The binder covers a mostly helical surface of the DUF1507 domain-containing protein from Ligilactobacillus. At one end is a hydrophobic patch bordered by the target's N-terminal loop, and from there the surface runs past several small side chains toward a region where arginines mix with nonpolar residues. The binder, a 63-residue miniprotein, lays two helices along it. All structures and binding outcomes here are computational predictions, not measurements.

Target sequence: MKQAVTKNDAISALIDSAAGIRRLIGNQKAALCLTECPAFDDVADTRIYGFSCQVRFVVACGLLSQREGDQMVTDLENDLAAIKQEASKRAAQSK

Starting binder sequence: SALKRRIEGINAGLKVYARIIDRLIVELKAAGDPELLALMQELKAREQKIAKMRAQLTKQVLN

Structure prediction before any mutation:
Amino acid sequence: MKQAVTKNDAISALIDSAAGIRRLIGNQKAALCLTECPAFDDVADTRIYGFSCQVRFVVACGLLSQREGDQMVTDLENDLAAIKQEASKRAAQSK
Amino acid sequence: SALKRRIEGINAGLKVYARIIDRLIVELKAAGDPELLALMQELKAREQKIAKMRAQLTKQVLN
């Protein structure tokens, strides 16, 4: 009886994925790479893209409403934007 | 069906994302930063777990 993926299973996986992304981008060296490498800066948007694709998949499968999915993506986008701004501020201070 | 095409398109985008992760792991191995490498390998492992979930969900939804 435990073979089907439930809504709780999908939400837990998405939260776990977002937590991993936050840990990576919150790392001081990763944040510095985001500000110093144009390809890596584009990859910050690509990390959000990967998460958004996972959310869109779960929505398409009917386990998450579009509204719930959009909120999860927006929350991550806001967190990453704040991290990126802080990293840019530190890079400017380092002279 | 329209649903099947939508799911296949999303999965194609996720394959591109997975290749970017693999590329970054190669670069971090070359740079010798074990903390960042470990974080990227953790992200890859989470992506592989989610990929198994997506395969099962695809069967649930399309079958």
């Amino acid at each position: 009886m435990k073979q089907a993926v439930t809504k709780n299973d999908a939400i837990s996986a998405l939260i776990d994925s977002a937590a991993g992304i936050r840990r990576l981008i919150g790392n001081q060296k990763a944040a510095l790479c985001l500000t110093e490498c144009p390809a890596f800066d584009d990859v910050a948007d690509t990390r959000i893209y990967g998460f958004s694709c996972q959310v869109r998949f779960v929505v398409a499968c009917g386990l998450l409403s579009q509204r719930e999915g959009d909120q999860m993506v927006t929350d991550l986008e806001n967190d990453l934007a704040a991290i990126k701004q802080e990293a840019s501020k530190r890079a400017a201070q380092s002279k | 069906s329209a649903l099947k095409r939508r799911i296949e398109g999303i999965n194609a985008g996720l394959k591109v994302y997975a290749r970017i992760i693999d590329r970054l792991i190669v670069e971090l191995k070359a740079a010798g930063d074990p903390e960042l490498l470990a974080l990227m390998q953790e992200l890859k492992a989470r992506e592989q777990k989610i990929a198994k979930m997506r395969a099962q969900l695809t069967k649930q939804v399309l079958n």

## Step 1: L57Y

With L57Y, in the binder's second helix, predicted binding is reduced. The leucine sits among target Phe57, Cys61 and Leu63, whereas the tyrosine variant cannot be placed reliably on the target. The patch probably suits a compact aliphatic side chain better than a long ring ending in a hydroxyl. The leucine stays.

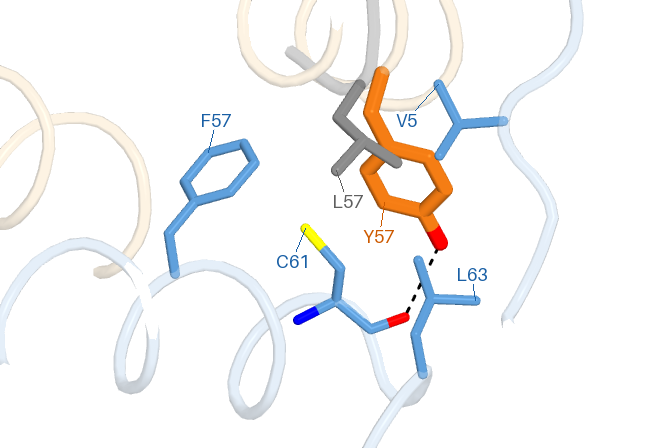
L57Y with target Val5, Phe57, Cys61 and Leu63, showing the old side chain in gray, the new one in orange and the target residues in blue. Each close-up shows one of several predicted models, with close polar atoms joined by dashes; the text goes by what most predictions agree on, which may be fewer bonds.

## Step 2: Q60L

Q60L, near the end of the same helix, is computed to be unfavorable. Binder Gln60 lies against target Ala4 and Val5 and hydrogen bonds to the Val5 backbone. The leucine variant gives no trustworthy complex to inspect, but its side chain cannot make that bond, which plausibly helps hold the target's loop. Glutamine is retained.

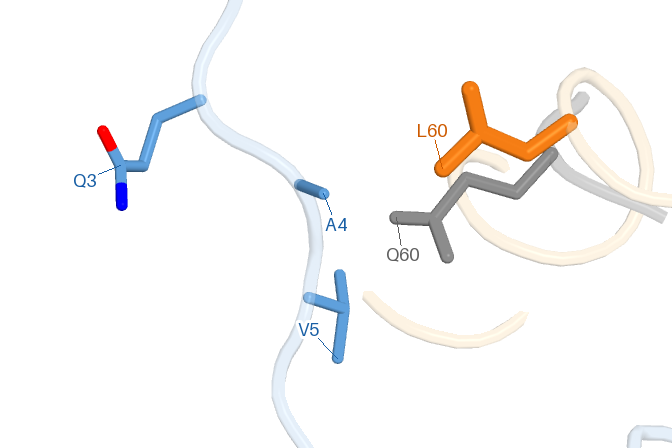
Q60L beside target Gln3, Ala4 and Val5.

## Step 3: L24K

In the first helix, L24K leaves predicted binding essentially unchanged. The leucine touches target Val43; the lysine instead meets target Thr46 and forms a salt bridge with Asp42. Elsewhere, binder Met53 gains target Ala13, while the hydrogen bond from binder Glu35 to target Asn27 disappears along with some packing. Gains and losses may cancel, and the substitution is not kept.

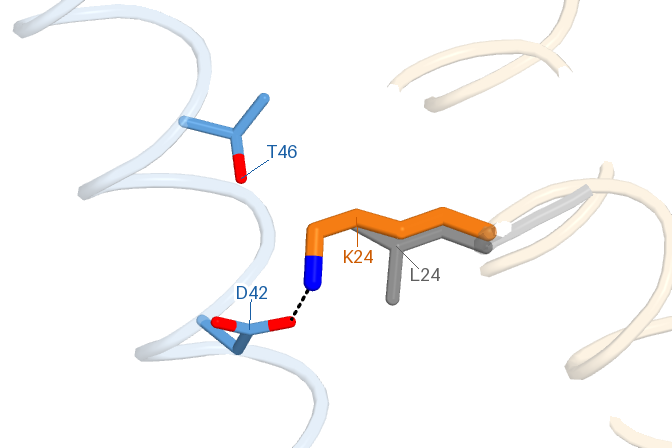
L24K with target Asp42 and Thr46, the old binder superimposed on the new pose.

## Step 4: L39S

The modelled interaction gets much stronger with L39S, in the second helix. The leucine rests against target Arg23, Leu24 and Asn27, while the serine hydrogen bonds to target Arg47.

The first helix adjusts as well. Binder Leu24 gains target Asp42 and Thr46, and binder Arg6 reaches target Ala60, although binder Leu3, Ile7 and Ile10 give up some packing. A small polar side chain may let the binder settle differently, so the benefit need not come from the hydrogen bond alone. This becomes the best design so far, and Ser39 is carried forward.

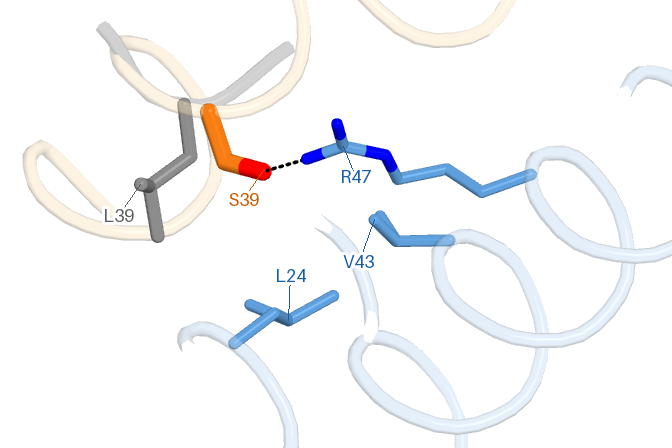
L39S with target Leu24, Val43 and Arg47, the old binder superimposed on the new pose.

## Step 5: I21L

I21L, in the first helix, ranks far lower than the best design so far. The isoleucine only grazes target Thr46, but the leucine leans on target Arg47. Binder Met40 also comes against that arginine, and the hydrogen bond to it from binder Ser39 is lost. Merely moving a branch in the side chain seems enough to disturb the arrangement around Arg47. Ile21 stays.

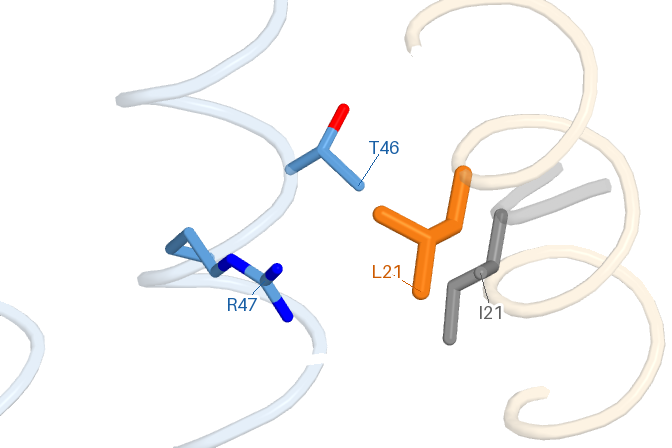
I21L next to target Thr46 and Arg47.

## Step 6: I20V

Trimming the neighboring residue with I20V makes no appreciable difference to predicted binding. Both side chains contact target Thr46, which suggests that isoleucine's extra carbon contributes little. The design keeps isoleucine at this step.

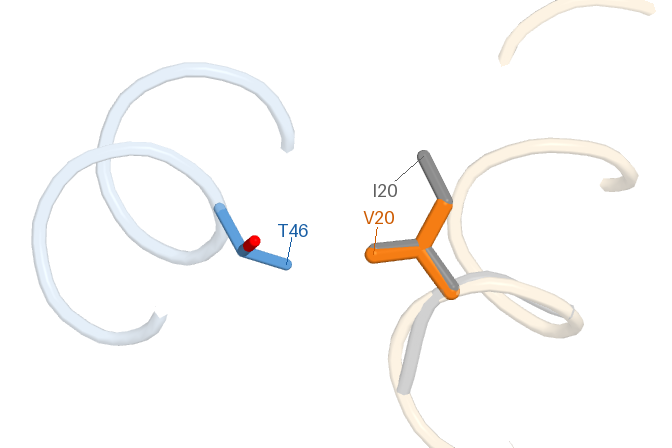
I20V beside target Thr46.

## Step 7: R54E

The R54E variant, altered in the second helix, is expected to be a much weaker binder. Binder Arg54 lies against target Phe57, and with glutamate the position of the binder becomes uncertain. Arginine offers an aromatic ring a long chain and a flat cationic group; the shorter, anionic glutamate offers neither. That is a reasonable explanation, though shape and charge cannot be separated here. The arginine remains.

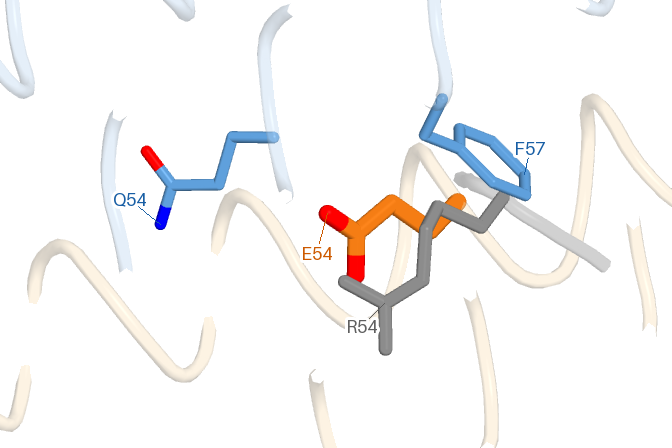
R54E with target Gln54 and Phe57.

## Step 8: S39W

S39W sharply reduces predicted binding. The serine's hydrogen bond to target Arg47 gives way to an indole ring touching target Leu24, Val43 and Arg47, and binder Leu36 loses target Ala39. Since both leucine and tryptophan rank far below serine, this position appears to favor something small and polar over added hydrophobic bulk. Ser39 is kept.

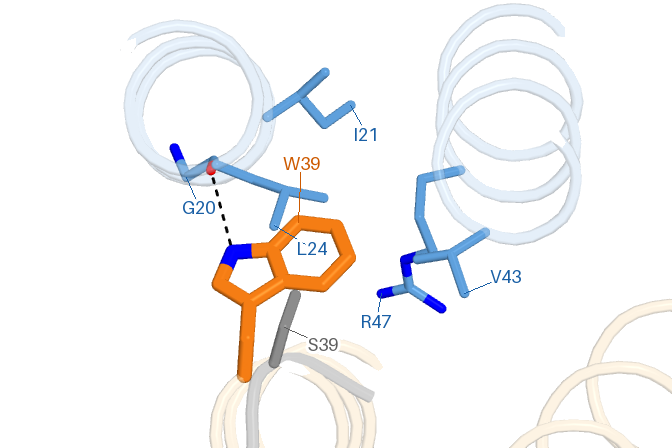
S39W among target Gly20, Ile21, Leu24, Val43 and Arg47.

## Step 9: L28K

L28K, late in the first helix, ranks about level with the best design so far. The leucine only skims target Ala39 and Val43, and the lysine is just as loosely associated with target Gln28. Binder Leu3, Ile7 and Ile10 regain packing while binder Leu24 and Leu36 lose some. The position looks peripheral, and the substitution is not adopted.

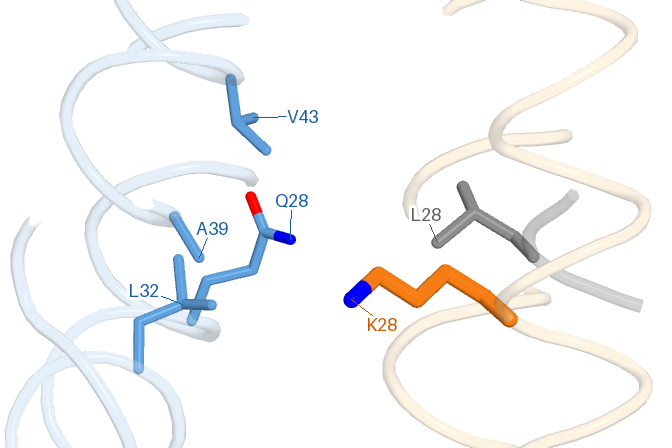
L28K with target Gln28, Leu32, Ala39 and Val43.

## Step 10: Y17E

With Y17E, midway along the first helix, the modelled interaction gets weaker. The tyrosine covers target Thr46, Tyr49 and Gly50. Glutamate keeps Thr46 and Gly50 and adds a salt bridge to target Arg47, but it loses Tyr49. Packing shifts elsewhere too, and binder Ser39 no longer bonds to Arg47.

A glycine leaves a hollow in a helical surface that a ring can cover well, and the new charge pair apparently does not repay the losses. Tyr17 stays.

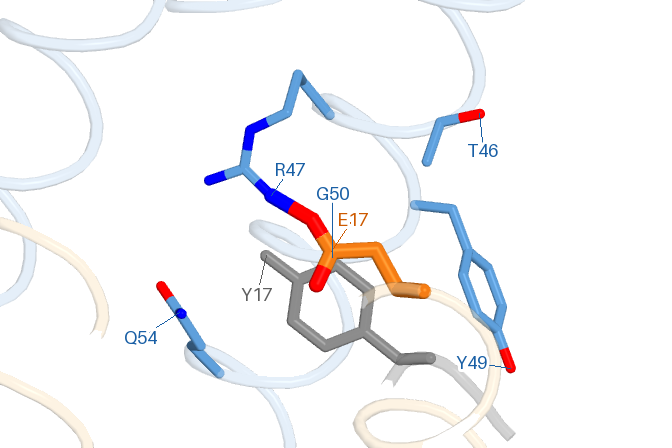
Y17E with target Thr46, Arg47, Tyr49, Gly50 and Gln54.

## Step 11: L43M

L43M, in the second helix, is computed to be about neutral. Methionine rests on target Arg47, as leucine does. New contacts appear, including a backbone hydrogen bond between binder Ser39 and Arg47 and a salt bridge from binder Glu42 to target Arg23, yet they bring no clear advantage. These similarly sized side chains seem interchangeable here, and methionine is not carried forward.

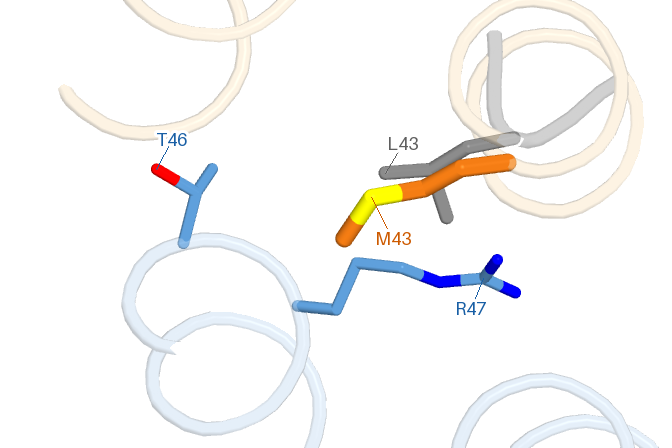
L43M beside target Thr46 and Arg47.

## Step 12: I20R

Predicted binding is improved by I20R. The arginine contacts target Thr46, as isoleucine and valine do, and shows no salt bridge of its own. The new feature is farther along the first helix, where the backbone of binder Gly13 hydrogen bonds to target Tyr49. A small adjustment of the helix may be responsible, but the contacts at position 20 do not explain the gain. Arg20 joins Ser39 in the best design so far.

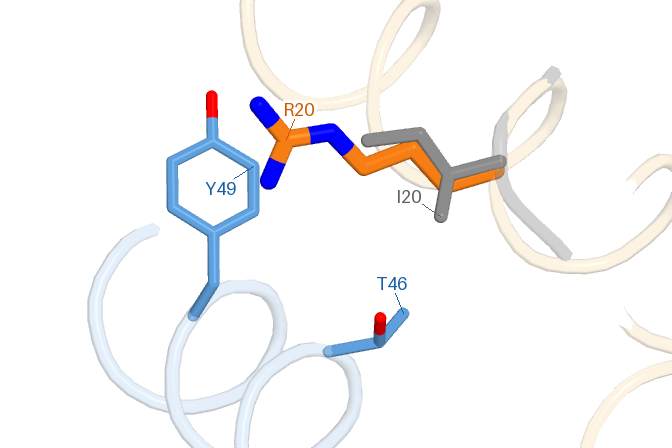
I20R with target Thr46 and Tyr49.

## Step 13: Q60F

Q60F ranks lower than this updated design. Phenylalanine still touches target Ala4 but loses both the packing against target Val5 and the hydrogen bond to its backbone. An aliphatic and an aromatic replacement have now both fallen short, which points to the glutamine's amide as the useful feature. Gln60 remains.

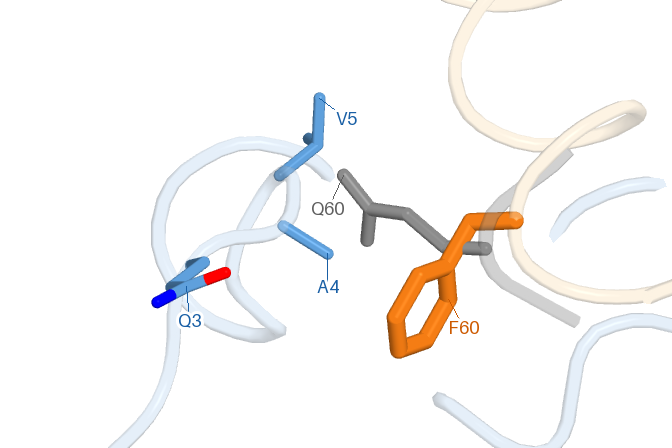
Q60F beside target Gln3, Ala4 and Val5.

## Step 14: R46Y

R46Y, in the second helix, is computed to be unfavorable. Binder Arg46 sits close to target Arg23 and Arg47, so removing its charge might look helpful, and the tyrosine even hydrogen bonds to the backbone of target Ala13. These contacts do not account for the result, a reminder that nearby like charges are not enough to condemn a residue. Arg46 is retained.

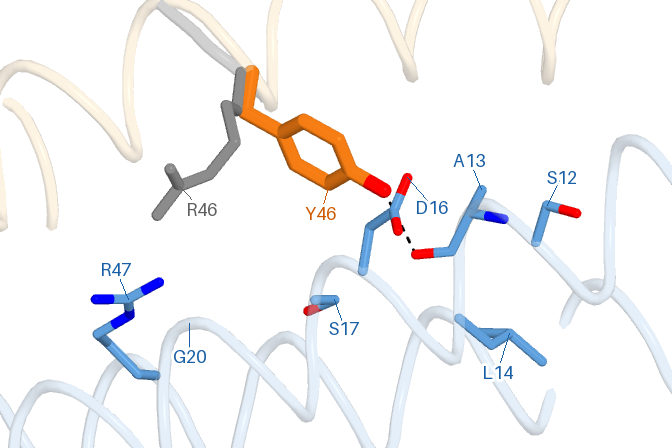
R46Y with target Ser12, Ala13, Leu14, Asp16, Ser17, Gly20 and Arg47.

## Step 15: L43A

The L43A variant is expected to be a stronger binder. Alanine still touches target Arg47, which now also forms a salt bridge with binder Glu42 and a backbone hydrogen bond with binder Ser39. Farther away, binder Ile7 regains target Phe57.

Alanine may leave room for polar partners to gather around Arg47 in a way that leucine and methionine do not. The backbone bond alone is unlikely to be the reason, since it also appears with methionine. Ala43 enters the best design so far.

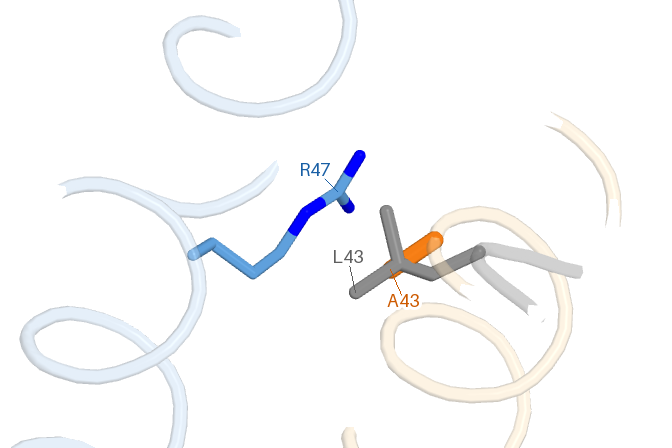
L43A beside target Arg47.

## Step 16: L3M

At the start of the first helix, L3M leaves predicted binding about the same. The leucine lies against target Ala60, which the methionine scarcely reaches, so this edge contact probably matters little. Leu3 stays.

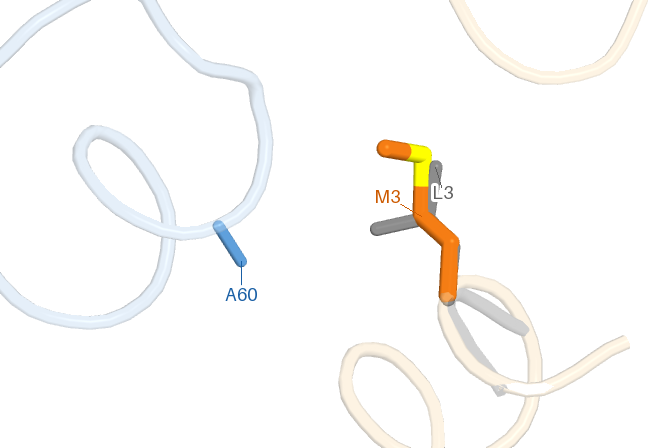
L3M beside target Ala60.

## The final design

The best design overall carries I20R, L39S and L43A. It ranks far higher than the starting design, and its interface is predicted with confidence.

Final binder sequence: SALKRRIEGINAGLKVYARRIDRLIVELKAAGDPELLASMQEAKAREQKIAKMRAQLTKQVLN

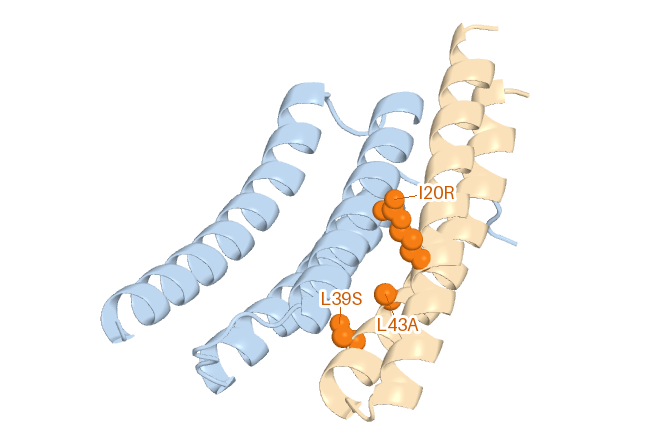
The final complex, with the target in pale blue, the binder in pale orange and the side chains that differ from the start as orange spheres.

## What this target wants from a binder

At the hydrophobic end, the predictions favor a compact aliphatic residue at binder position 57, where leucine meets target Val5, Phe57, Cys61 and Leu63, and an arginine at 54 against target Phe57. They favor glutamine at 60 to bond with the backbone of the target's loop. In the middle, they prefer the ring of binder Tyr17 over target Thr46, Tyr49 and Gly50, and arginine over isoleucine or valine at binder position 20, for reasons that are less clear.

Around target Arg47, the predictions favor small side chains: a hydrogen-bonding serine at binder position 39 and alanine at 43, with Ile21 and Arg46 left in place. Binder positions 3, 24 and 28 tolerate the substitutions tried without benefiting from them.

The changes to avoid, by these predictions, are bulky hydrophobes at 39, leucine at 21, glutamate at 17 or 54, tyrosine at 46 or 57, and nonpolar replacements at 60. An added salt bridge or a larger side chain is no assurance of stronger predicted binding; the higher-ranking designs leave target Arg47 room for polar partners while keeping the hydrophobic patch and the loop engaged.